# Mutating an antibody Fv against a bacterial Trp operon repressor homolog

The starting design was an antibody Fv for which the prediction found no reliable placement on its target, a bacterial Trp operon repressor homolog.

Target sequence: MKPHWHKFLSLCLKAKNQTELSQLLDCFLTIEEKNDIADRYTIIQELLKEKLTQRDIALKYHVSIAKITRGSNALKSLSDNTIQFLKKNMVS

Starting design: VH: QVQLQQSGAELMKPGASVKISCKATGYTFTRYGIAWVKQRPGHGLEWIGEIFIGSGLTNYNEKFKGKATFTADTSSNTAYMQLSSLTSEDSAVYYCARETENEFSMAYWGQGTTLTVSS VL: DIQMTQTTSSLSASLGDRVTISCRASQDVEKILNWYQQKPDGTVKLLIYYASKLHSGVPSRFSGSGSGTDYSLTISNLEQEDIATYFCQQAATLLITFGGGTKLEIK

A model of the two together, with the target as the first chain:
Amino acid sequence: MKPHWHKFLSLCLKAKNQTELSQLLDCFLTIEEKNDIADRYTIIQELLKEKLTQRDIALKYHVSIAKITRGSNALKSLSDNTIQFLKKNMVS
Amino acid sequence: QVQLQQSGAELMKPGASVKISCKATGYTFTRYGIAWVKQRPGHGLEWIGEIFIGSGLTNYNEKFKGKATFTADTSSNTAYMQLSSLTSEDSAVYYCARETENEFSMAYWGQGTTLTVSS
Amino acid sequence: DIQMTQTTSSLSASLGDRVTISCRASQDVEKILNWYQQKPDGTVKLLIYYASKLHSGVPSRFSGSGSGTDYSLTISNLEQEDIATYFCQQAATLLITFGGGTKLEIK
């Protein structure tokens, strides 16, 4: 992990609300990178719901199979505590 | 046990329409997709498309748009494929298969339905 | 569209042989590649999924390997019941495509 990653996280934690965080992230993310993050959010949310098949998610949201597979693999690497946090905050 | 039972062989004339059924047992029908596959003699397997029963979404191979139409009846756990405007090129064995989400594969196949289109 | 090519359409081998069937994709399928067996009576079974994982109930003499665009199915210790046509299939895109098939015969 590059050392400035932790500095970036610390900076993000200083934002007081969504507007400030959004303005901060405008400095670090291109529009394309923001869209990729939004796609990842949708994929993770749908995978946690366990209602749609992976192909159905790709079809419904117009995301590539590659993005689905990467999202599924990312979930498999998370601790149980992180999974529960995501379920509580993304699927309620 | 997962089983897919297809309707029997069909003999049809050019220009007609046919509806092939695929009755699913042994699993929750609305949880999985059903794929349809065509096989002509001397040709390989050709994917026609799929229907996700729970959402009702369909995805067709462009080659079969306007030819094939997928429907399903959740009260009878049966998927259907209608083939319209039949020609001799539609003579084939047609399979339904249940897809698996995490494998991107078709683990359970019906027995096949032979369609013959002749004048 | 991703084209799947099985250059060997027919293959003859002896009982007990090791047989390898090749499959090439026109672009990277990221191991989202499956192998199917179709018996002469038309029965189709899944053998291998995700390039190398053995489907439940499939004999261990079947194995799969490969990555990127090049994949193979290997049958060790060939048996009479292995007479069949073998198809590879990709689902790296929403359009699913199959290879042309490789017919295996015992000589």
């Amino acid at each position: 992990m590059k050392p400035h990653w932790h500095k970036f996280l610390s900076l993000c934690l200083k934002a007081k609300n969504q507007t400030e965080l959004s303005q901060l992230l405008d400095c670090f993310l291109t529009i394309e990178e923001k869209n990729d993050i939004a796609d990842r959010y949708t994929i993770i949310q749908e995978l946690l719901k366990e209602k749609l098949t992976q192909r159905d998610i790709a079809l419904k949201y117009h995301v590539s199979i590659a993005k689905i597979t990467r999202g599924s693999n990312a979930l498999k690497s998370l601790s149980d505590n992180t999974i529960q946090f995501l379920k509580k905050n993304m699927v309620s | 046990q997962v089983q897919l039972q297809q309707s029997g062989a069909e003999l049809m004339k050019p220009g007609a329409s046919v509806k092939i059924s695929c009755k699913a047992t042994g699993y929750t029908f609305t949880r999985y997709g059903i794929a349809w596959v065509k096989q002509r003699p001397g040709h390989g397997l050709e994917w026609i498309g799929e229907i996700f029963i729970g959402s009702g979404l369909t995805n067709y191979n462009e080659k079969f748009k306007g030819k094939a139409t997928f429907t399903a009846d959740t009260s009878s756990n049966t998927a259907y494929m209608q083939l319209s405007s039949l020609t001799s090129e539609d003579s084939a064995v047609y399979y339904c298969a249940r897809e698996t989400e995490n494998e991107f594969s078709m683990a359970y196949w019906g027995q096949g339905t032979t369609l013959t289109v002749s004048s | 569209d991703i084209q799947m090519t099985q250059t060997t359409s027919s293959l003859s081998a002896s009982l007990g042989d090791r047989v390898t069937i090749s499959c090439r994709a026109s672009q990277d399928v990221e191991k989202i590649l499956n192998w199917y067996q179709q018996k002469p009576d038309g029965t189709v079974k899944l053998l291998i999924y995700y390039a190398s994982k053995l489907h439940s109930g499939v004999p261990s003499r079947f194995s799969g390997s490969g990555s990127g665009t090049d994949y193979s199915l290997t049958i060790s210790n060939l048996e009479q019941e292995d007479i069949a046509t073998y198809f590879c299939q990709q689902a790296a895109t929403l359009l699913i495509t199959f290879g042309g098939g490789t017919k295996l015969e015992i000589k």

All structures and outcomes here came from computational prediction, and none was measured in an assay. H: and L: mark the antibody's heavy and light chains, each numbered sequentially, and unprefixed residues belong to the target. Each step mutated the running best, initially the starting design, and was compared with it.

Step 1. H:Phe52→Tyr added a hydroxyl to a CDR-H2 ring with no assignable contacts. Predicted affinity was essentially unchanged. The pose remained uncertain, and the mutation was dropped.

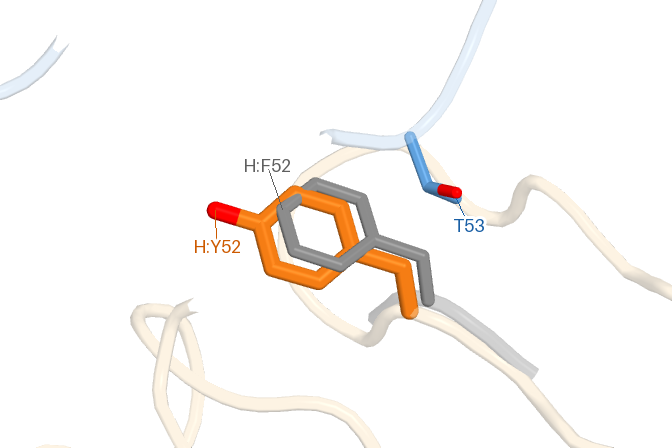
H:Phe52→Tyr near Thr53, with the old binder laid onto the new pose; in close-ups the old side chain is gray, the new one orange and target residues blue. In every panel, a dashed line is a polar contact in that particular model; only those that persist from model to model count as bonds in the text.

Step 2. H:Phe104→Leu replaced a CDR-H3 ring whose contacts were likewise unknown. The variant came out behind in the prediction. With neither design reliably placed, contacts could not explain why.

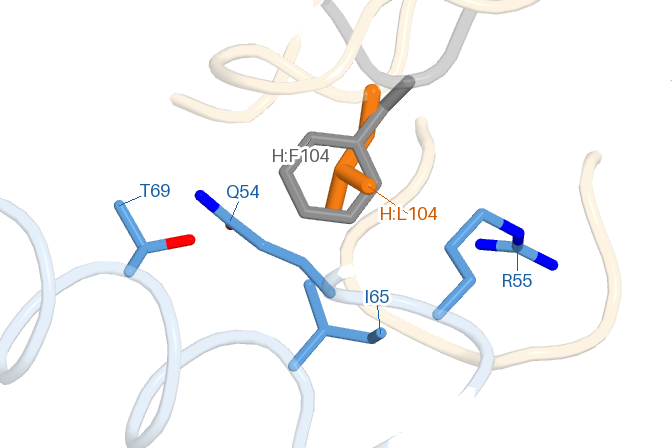
H:Phe104→Leu with Gln54, Arg55, Ile65 and Thr69.

Step 3. H:Gly54→Tyr/H:Asn102→Asp altered CDR-H2 and CDR-H3, where neither old residue had known partners. Predicted affinity increased greatly, and the pair entered the running best. A credible pose emerged, with H:Tyr54 resting against Lys51 and Leu52 in a target loop and H:Asp102 grazing Gln54. The ring plausibly supplied packing surface that glycine lacked, though this step could not divide the credit.

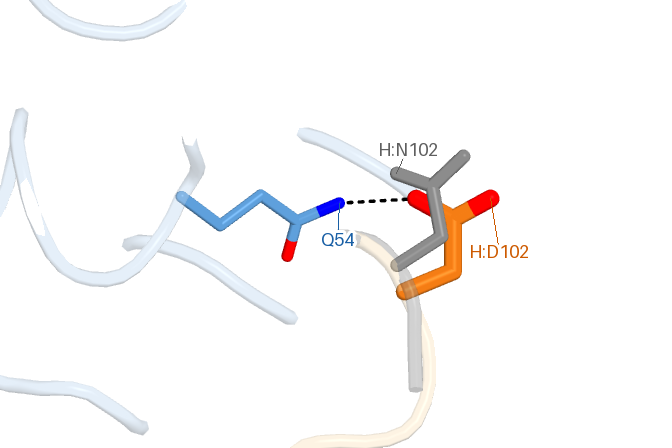
H:Asn102→Asp beside Gln54.

Step 4. L:Ala92→Val enlarged a CDR-L3 residue that just brushed Ile65. Predicted affinity decreased. Valine made the same marginal contact, leaving no clear reason for the loss.

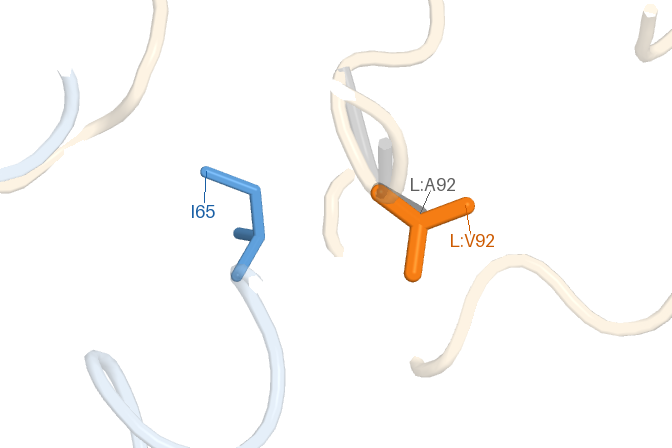
L:Ala92→Val beside Ile65.

Step 5. H:Tyr54→Asn removed the ring lying against Lys51 and Leu52. Predicted affinity was lower. Asparagine hydrogen-bonded to the backbone of Lys51 but gave up the packing, suggesting that broad contact with these side chains was worth more than one polar bond.

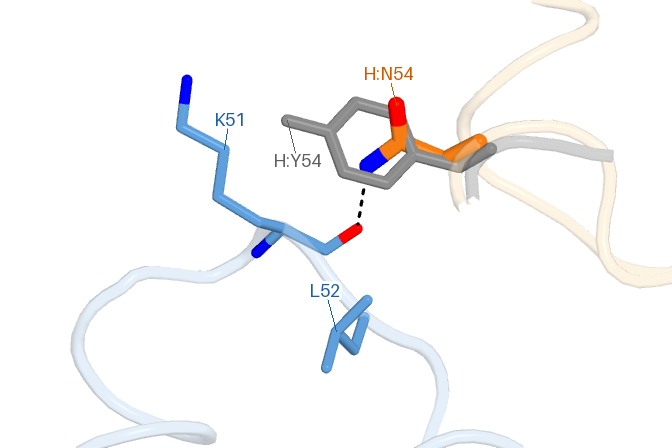
H:Tyr54→Asn with Lys51 and Leu52.

Step 6. H:Ser55→Leu/H:Glu101→Ser replaced a serine hydrogen-bonded to Asp56 and a glutamate in faint contact with Thr53. The pair came out far behind in the prediction, and the pose became unreliable. Leucine's side chain cannot donate a hydrogen bond, which may have mattered, but either mutation could have contributed.

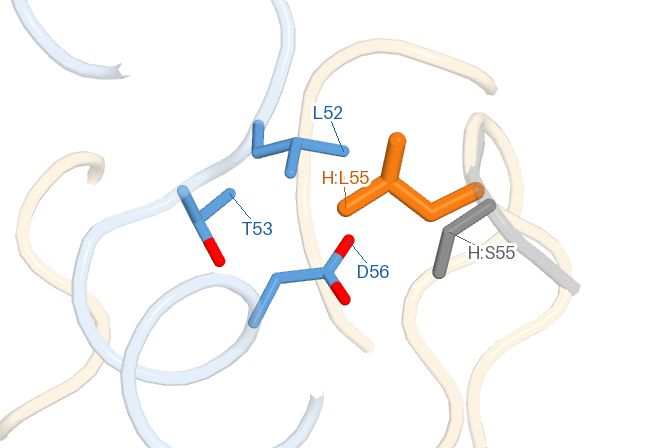
H:Ser55→Leu with Leu52, Thr53 and Asp56, the variant laid onto the earlier design's pose.

Step 7. H:Ser55→Asn changed only the serine bonded to Asp56. Predicted affinity decreased sharply, and the antibody no longer had a dependable placement. Asparagine can also donate hydrogen bonds, so the particular reach and geometry of the serine hydroxyl probably mattered.

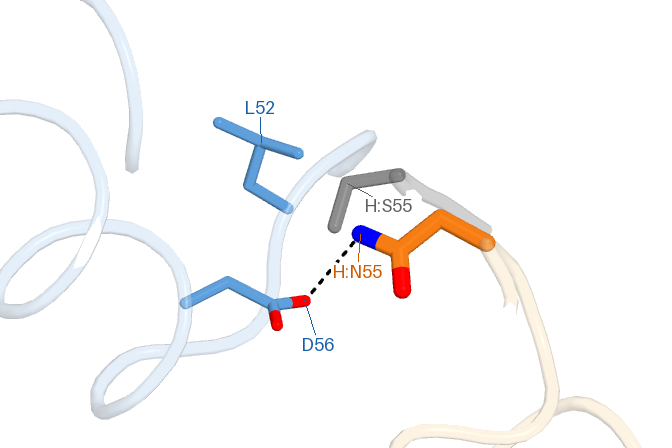
H:Ser55→Asn with Leu52 and Asp56.

Step 8. H:Phe52→Asp/H:Leu57→Phe altered two residues lying on a target helix, the first against Arg55, Asp56 and Leu59, the second against Leu59 and Lys60. Predicted affinity was much lower, with no trustworthy pose. Trading a ring for a carboxylate near Asp56 and Leu59 was a plausible cause, although the bulkier H:Phe57 was not tested separately.

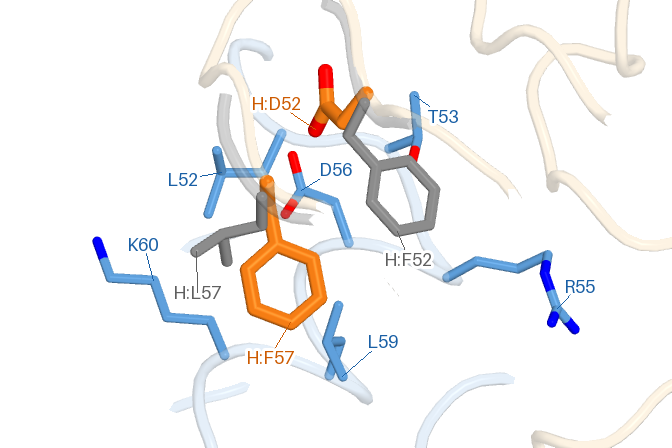
H:Phe52→Asp/H:Leu57→Phe with Arg55, Asp56, Leu59 and Lys60, the variant laid onto the earlier design's pose.

Step 9. H:Tyr54→Phe/H:Ser55→Asp took the hydroxyls from the ring on Lys51 and Leu52 and from the residue bonded to Asp56. The prediction came out about level, and the running best stood. H:Phe54 kept the packing, suggesting that the tyrosine hydroxyl was dispensable. H:Asp55 put a negative charge near Asp56, and the contacts did not explain why this was tolerated when asparagine was not.

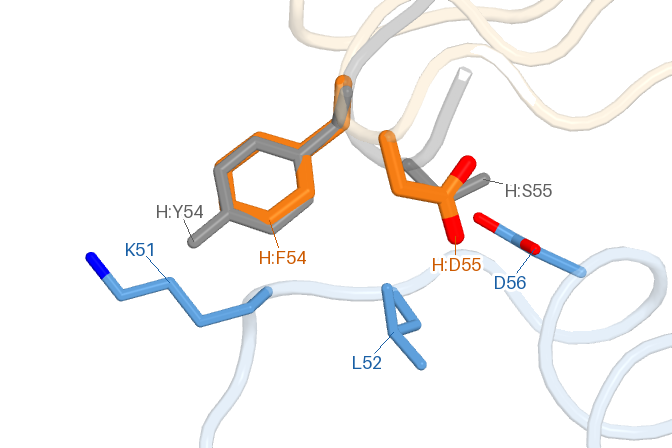
H:Tyr54→Phe/H:Ser55→Asp with Lys51, Leu52 and Asp56.

Step 10. H:Tyr54→Gly/H:Glu103→Thr removed the ring on Lys51 and Leu52 and changed a CDR-H3 residue with no consistent partner. Predicted affinity decreased. Neither new residue held a contact, and H:Leu57 lost touch with Lys60. Given step 5, the missing ring was the likelier cause.

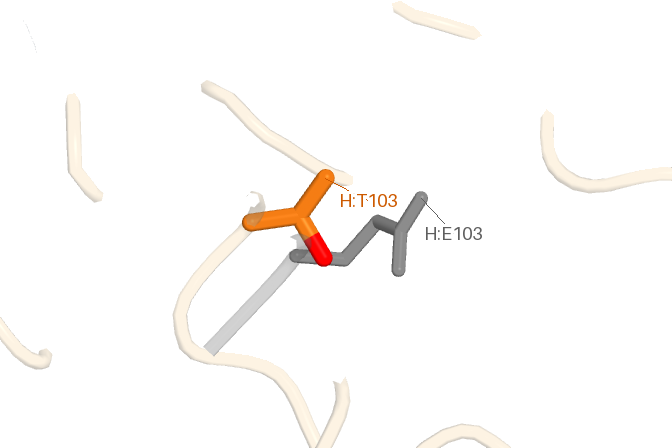
H:Glu103→Thr, with no target residue close enough to draw.

Step 11. L:Ile96→Asp put an acid in place of a CDR-L3 side chain packed against Arg55. The variant fell far behind in the prediction. L:Asp96 and H:Glu99 both gained salt bridges to Arg55, and L:Leu94 packed against it, but the backbone hydrogen bonds from L:Thr93 and L:Leu94 to Arg55 disappeared. The new ion pairs apparently could not replace the original arrangement around this arginine.

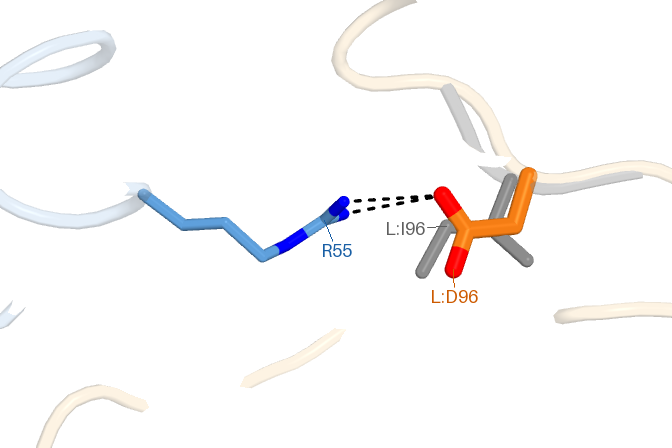
L:Ile96→Asp beside Arg55.

Step 12. H:Tyr32→Trp/H:Ser55→Tyr enlarged a CDR-H1 residue with no lasting contact and the serine bonded to Asp56. Predicted affinity was far lower, and the pose became uncertain. A ring may not have fitted in the serine's place, though the tryptophan's share was unknown.

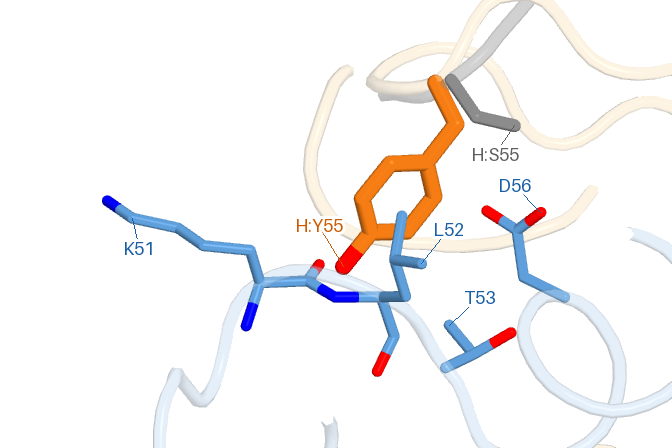
H:Ser55→Tyr with Lys51, Leu52, Thr53 and Asp56, the variant laid onto the earlier design's pose.

Step 13. H:Leu57→Arg introduced a charge where leucine lay against Leu59 and Lys60. Predicted affinity increased, making this the running best. Arginine kept both contacts and added a salt bridge to Asp56, while L:Leu94 gained packing on Arg55 and Ile65. Its long side chain seemed to combine packing with charge pairing well enough to outweigh the nearby positive charge of Lys60.

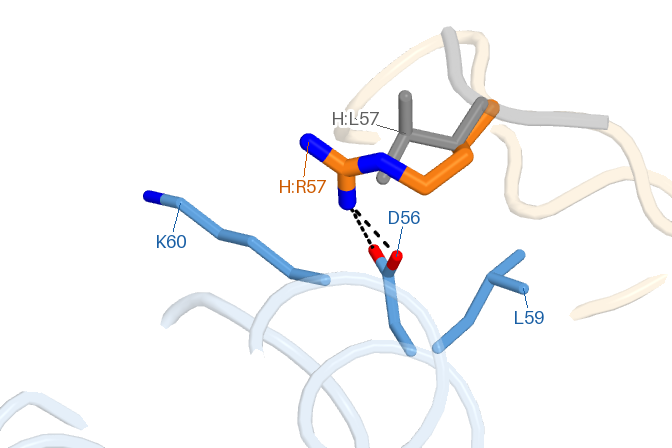
H:Leu57→Arg with Asp56, Leu59 and Lys60.

Step 14. H:Glu101→Arg reversed the charge of a CDR-H3 residue that by then had no stable contact. The variant came out far ahead in the prediction and became the running best. H:Arg101 hydrogen-bonded to the backbones of Glu50, Lys51 and Leu52, packed against Thr53 and formed a backbone-to-backbone bond with Gln54. Elsewhere, H:Arg31 bonded to the Glu50 backbone, H:Glu99 paired with Arg55 and H:Asp102 packed on Gln54, while H:Phe104 left Thr69. Arginine can donate hydrogen bonds to several carbonyls, which glutamate cannot, and this probably anchored CDR-H3 to the target loop.

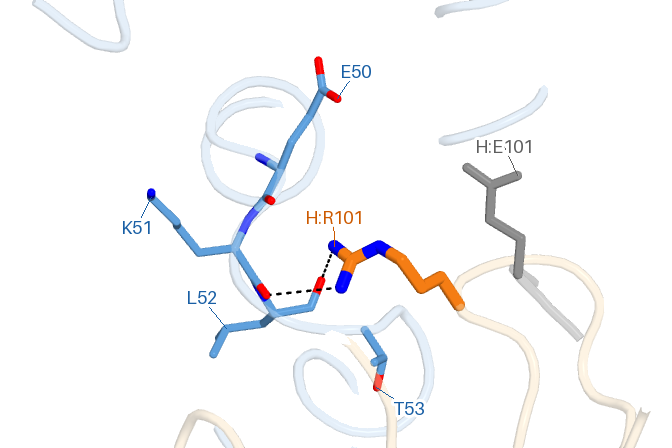
H:Glu101→Arg with Glu50, Lys51, Leu52 and Thr53.

Step 15. H:Phe52→Ile replaced the ring spanning Arg55, Asp56 and Leu59. Predicted affinity was lower. Isoleucine reached only Asp56 and Leu59, and L:Thr93 lost its backbone bond to Arg55. H:Glu50 gained packing on Arg55 and L:Glu30 a salt bridge to Arg70, but these apparently did not make up for the broad ring.

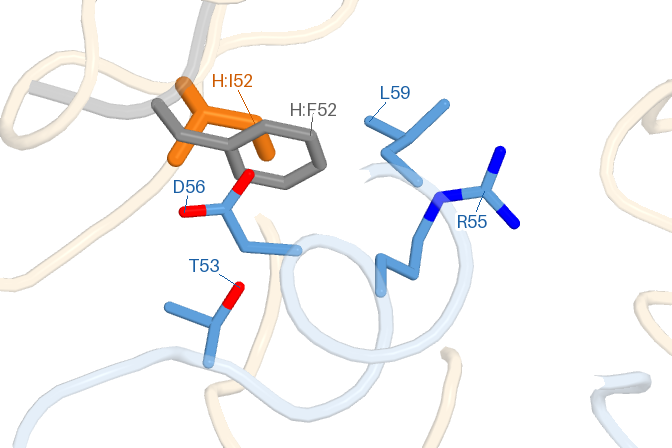
H:Phe52→Ile with Thr53, Arg55, Asp56 and Leu59.

Step 16. H:Tyr54→Gly/H:Arg101→Glu restored two starting residues, replacing the ring on Lys51 and Leu52 and the arginine bonded along that loop. Predicted affinity dropped steeply. Glycine held no contact and glutamate only skimmed Thr53, while the H:Glu99–Arg55 bridge and the packing of H:Asp102 on Gln54 vanished. The two gains elsewhere seen in step 15 recurred, but releasing the loop at both positions probably outweighed them.

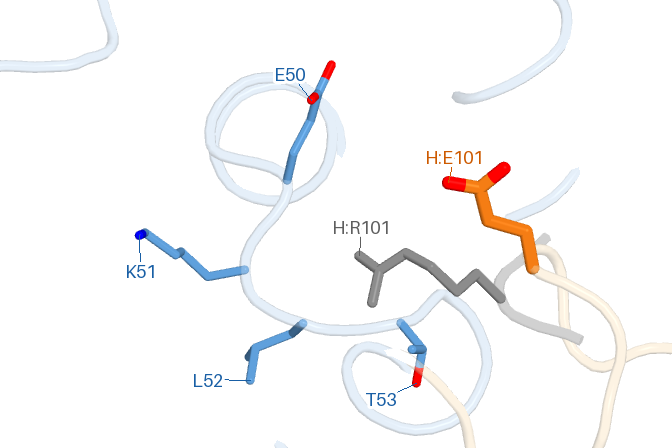
H:Arg101→Glu with Glu50, Lys51, Leu52 and Thr53.

Step 17. H:Phe52→Met/H:Phe104→Trp changed the ring on Arg55, Asp56 and Leu59 and the ring on Gln54, Arg55, Ile65 and Ile68. The pair came out behind in the prediction. Both replacements kept those partners, H:Trp104 added a hydrogen bond to Thr69 and H:Glu50 packed on Arg55, but L:Thr93 lost its backbone bond to Arg55. The fit around that arginine may have suffered, though neither mutation could be singled out.

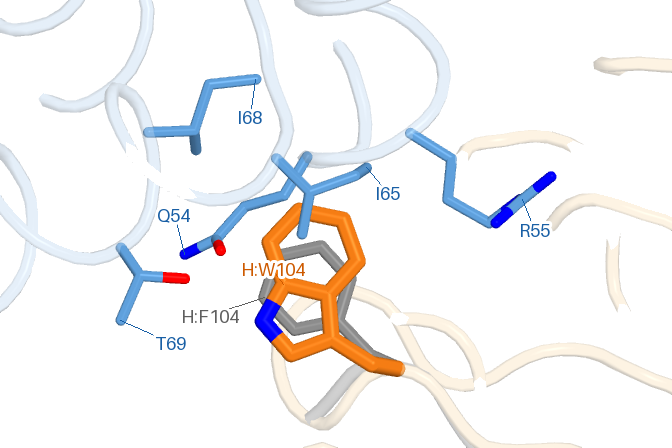
H:Phe104→Trp with Gln54, Arg55, Ile65, Ile68 and Thr69.

Step 18. H:Phe104→Thr shrank the residue packed against Gln54, Arg55, Ile65 and Ile68. Predicted affinity decreased. Threonine retained only Arg55, and H:Arg101 lost its packing on Thr53. New contacts, including a backbone bond from H:Asp102 to Gln54 and the L:Glu30–Arg70 bridge, seemingly could not compensate for uncovering the two isoleucines.

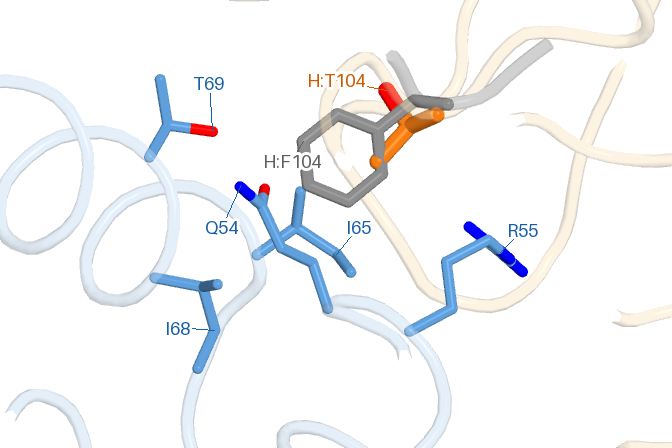
H:Phe104→Thr with Gln54, Arg55, Ile65, Ile68 and Thr69.

The overall best was the design from step 14, carrying H:Gly54→Tyr/H:Leu57→Arg/H:Glu101→Arg/H:Asn102→Asp. Its predicted affinity was far higher than that of the starting design, and its interface was modelled with confidence.

Final design: VH: QVQLQQSGAELMKPGASVKISCKATGYTFTRYGIAWVKQRPGHGLEWIGEIFIYSGRTNYNEKFKGKATFTADTSSNTAYMQLSSLTSEDSAVYYCARETRDEFSMAYWGQGTTLTVSS VL: DIQMTQTTSSLSASLGDRVTISCRASQDVEKILNWYQQKPDGTVKLLIYYASKLHSGVPSRFSGSGSGTDYSLTISNLEQEDIATYFCQQAATLLITFGGGTKLEIK

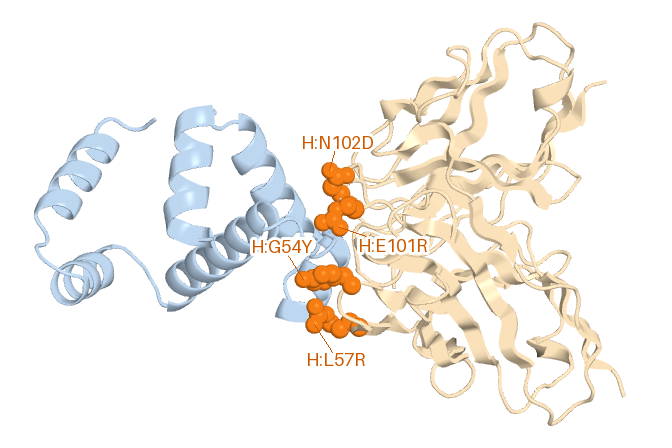
The whole final complex, with the target pale blue, the binder pale orange and side chains that differ from the start as orange spheres.

On the target loop from Glu50 to Thr53, the predictions favored arginine at H:101 to bond with the backbone and an aromatic ring at H:54 to cover Lys51 and Leu52. On the adjoining helix, they favored serine at H:55 and arginine at H:57 facing Asp56, with phenylalanine at H:52 spanning Arg55, Asp56 and Leu59. Phenylalanine was also preferred at H:104, where it reached Ile65 and Ile68. Arg55 was the hub, held by salt bridges from H:Glu50 and H:Glu99, backbone bonds from L:Thr93 and L:Leu94, and packing from both phenylalanines, L:Leu94 and L:Ile96.

The predictions disfavored smaller side chains in place of the rings at H:52, H:54 and H:104, an acid at H:101 or L:96, and valine at L:92. Replacing H:Ser55 was risky, with only aspartate tolerated, and that alongside H:Phe54. An added salt bridge or hydrogen bond tended to raise predicted affinity only when the existing packing and the backbone bonds to Arg55 were preserved.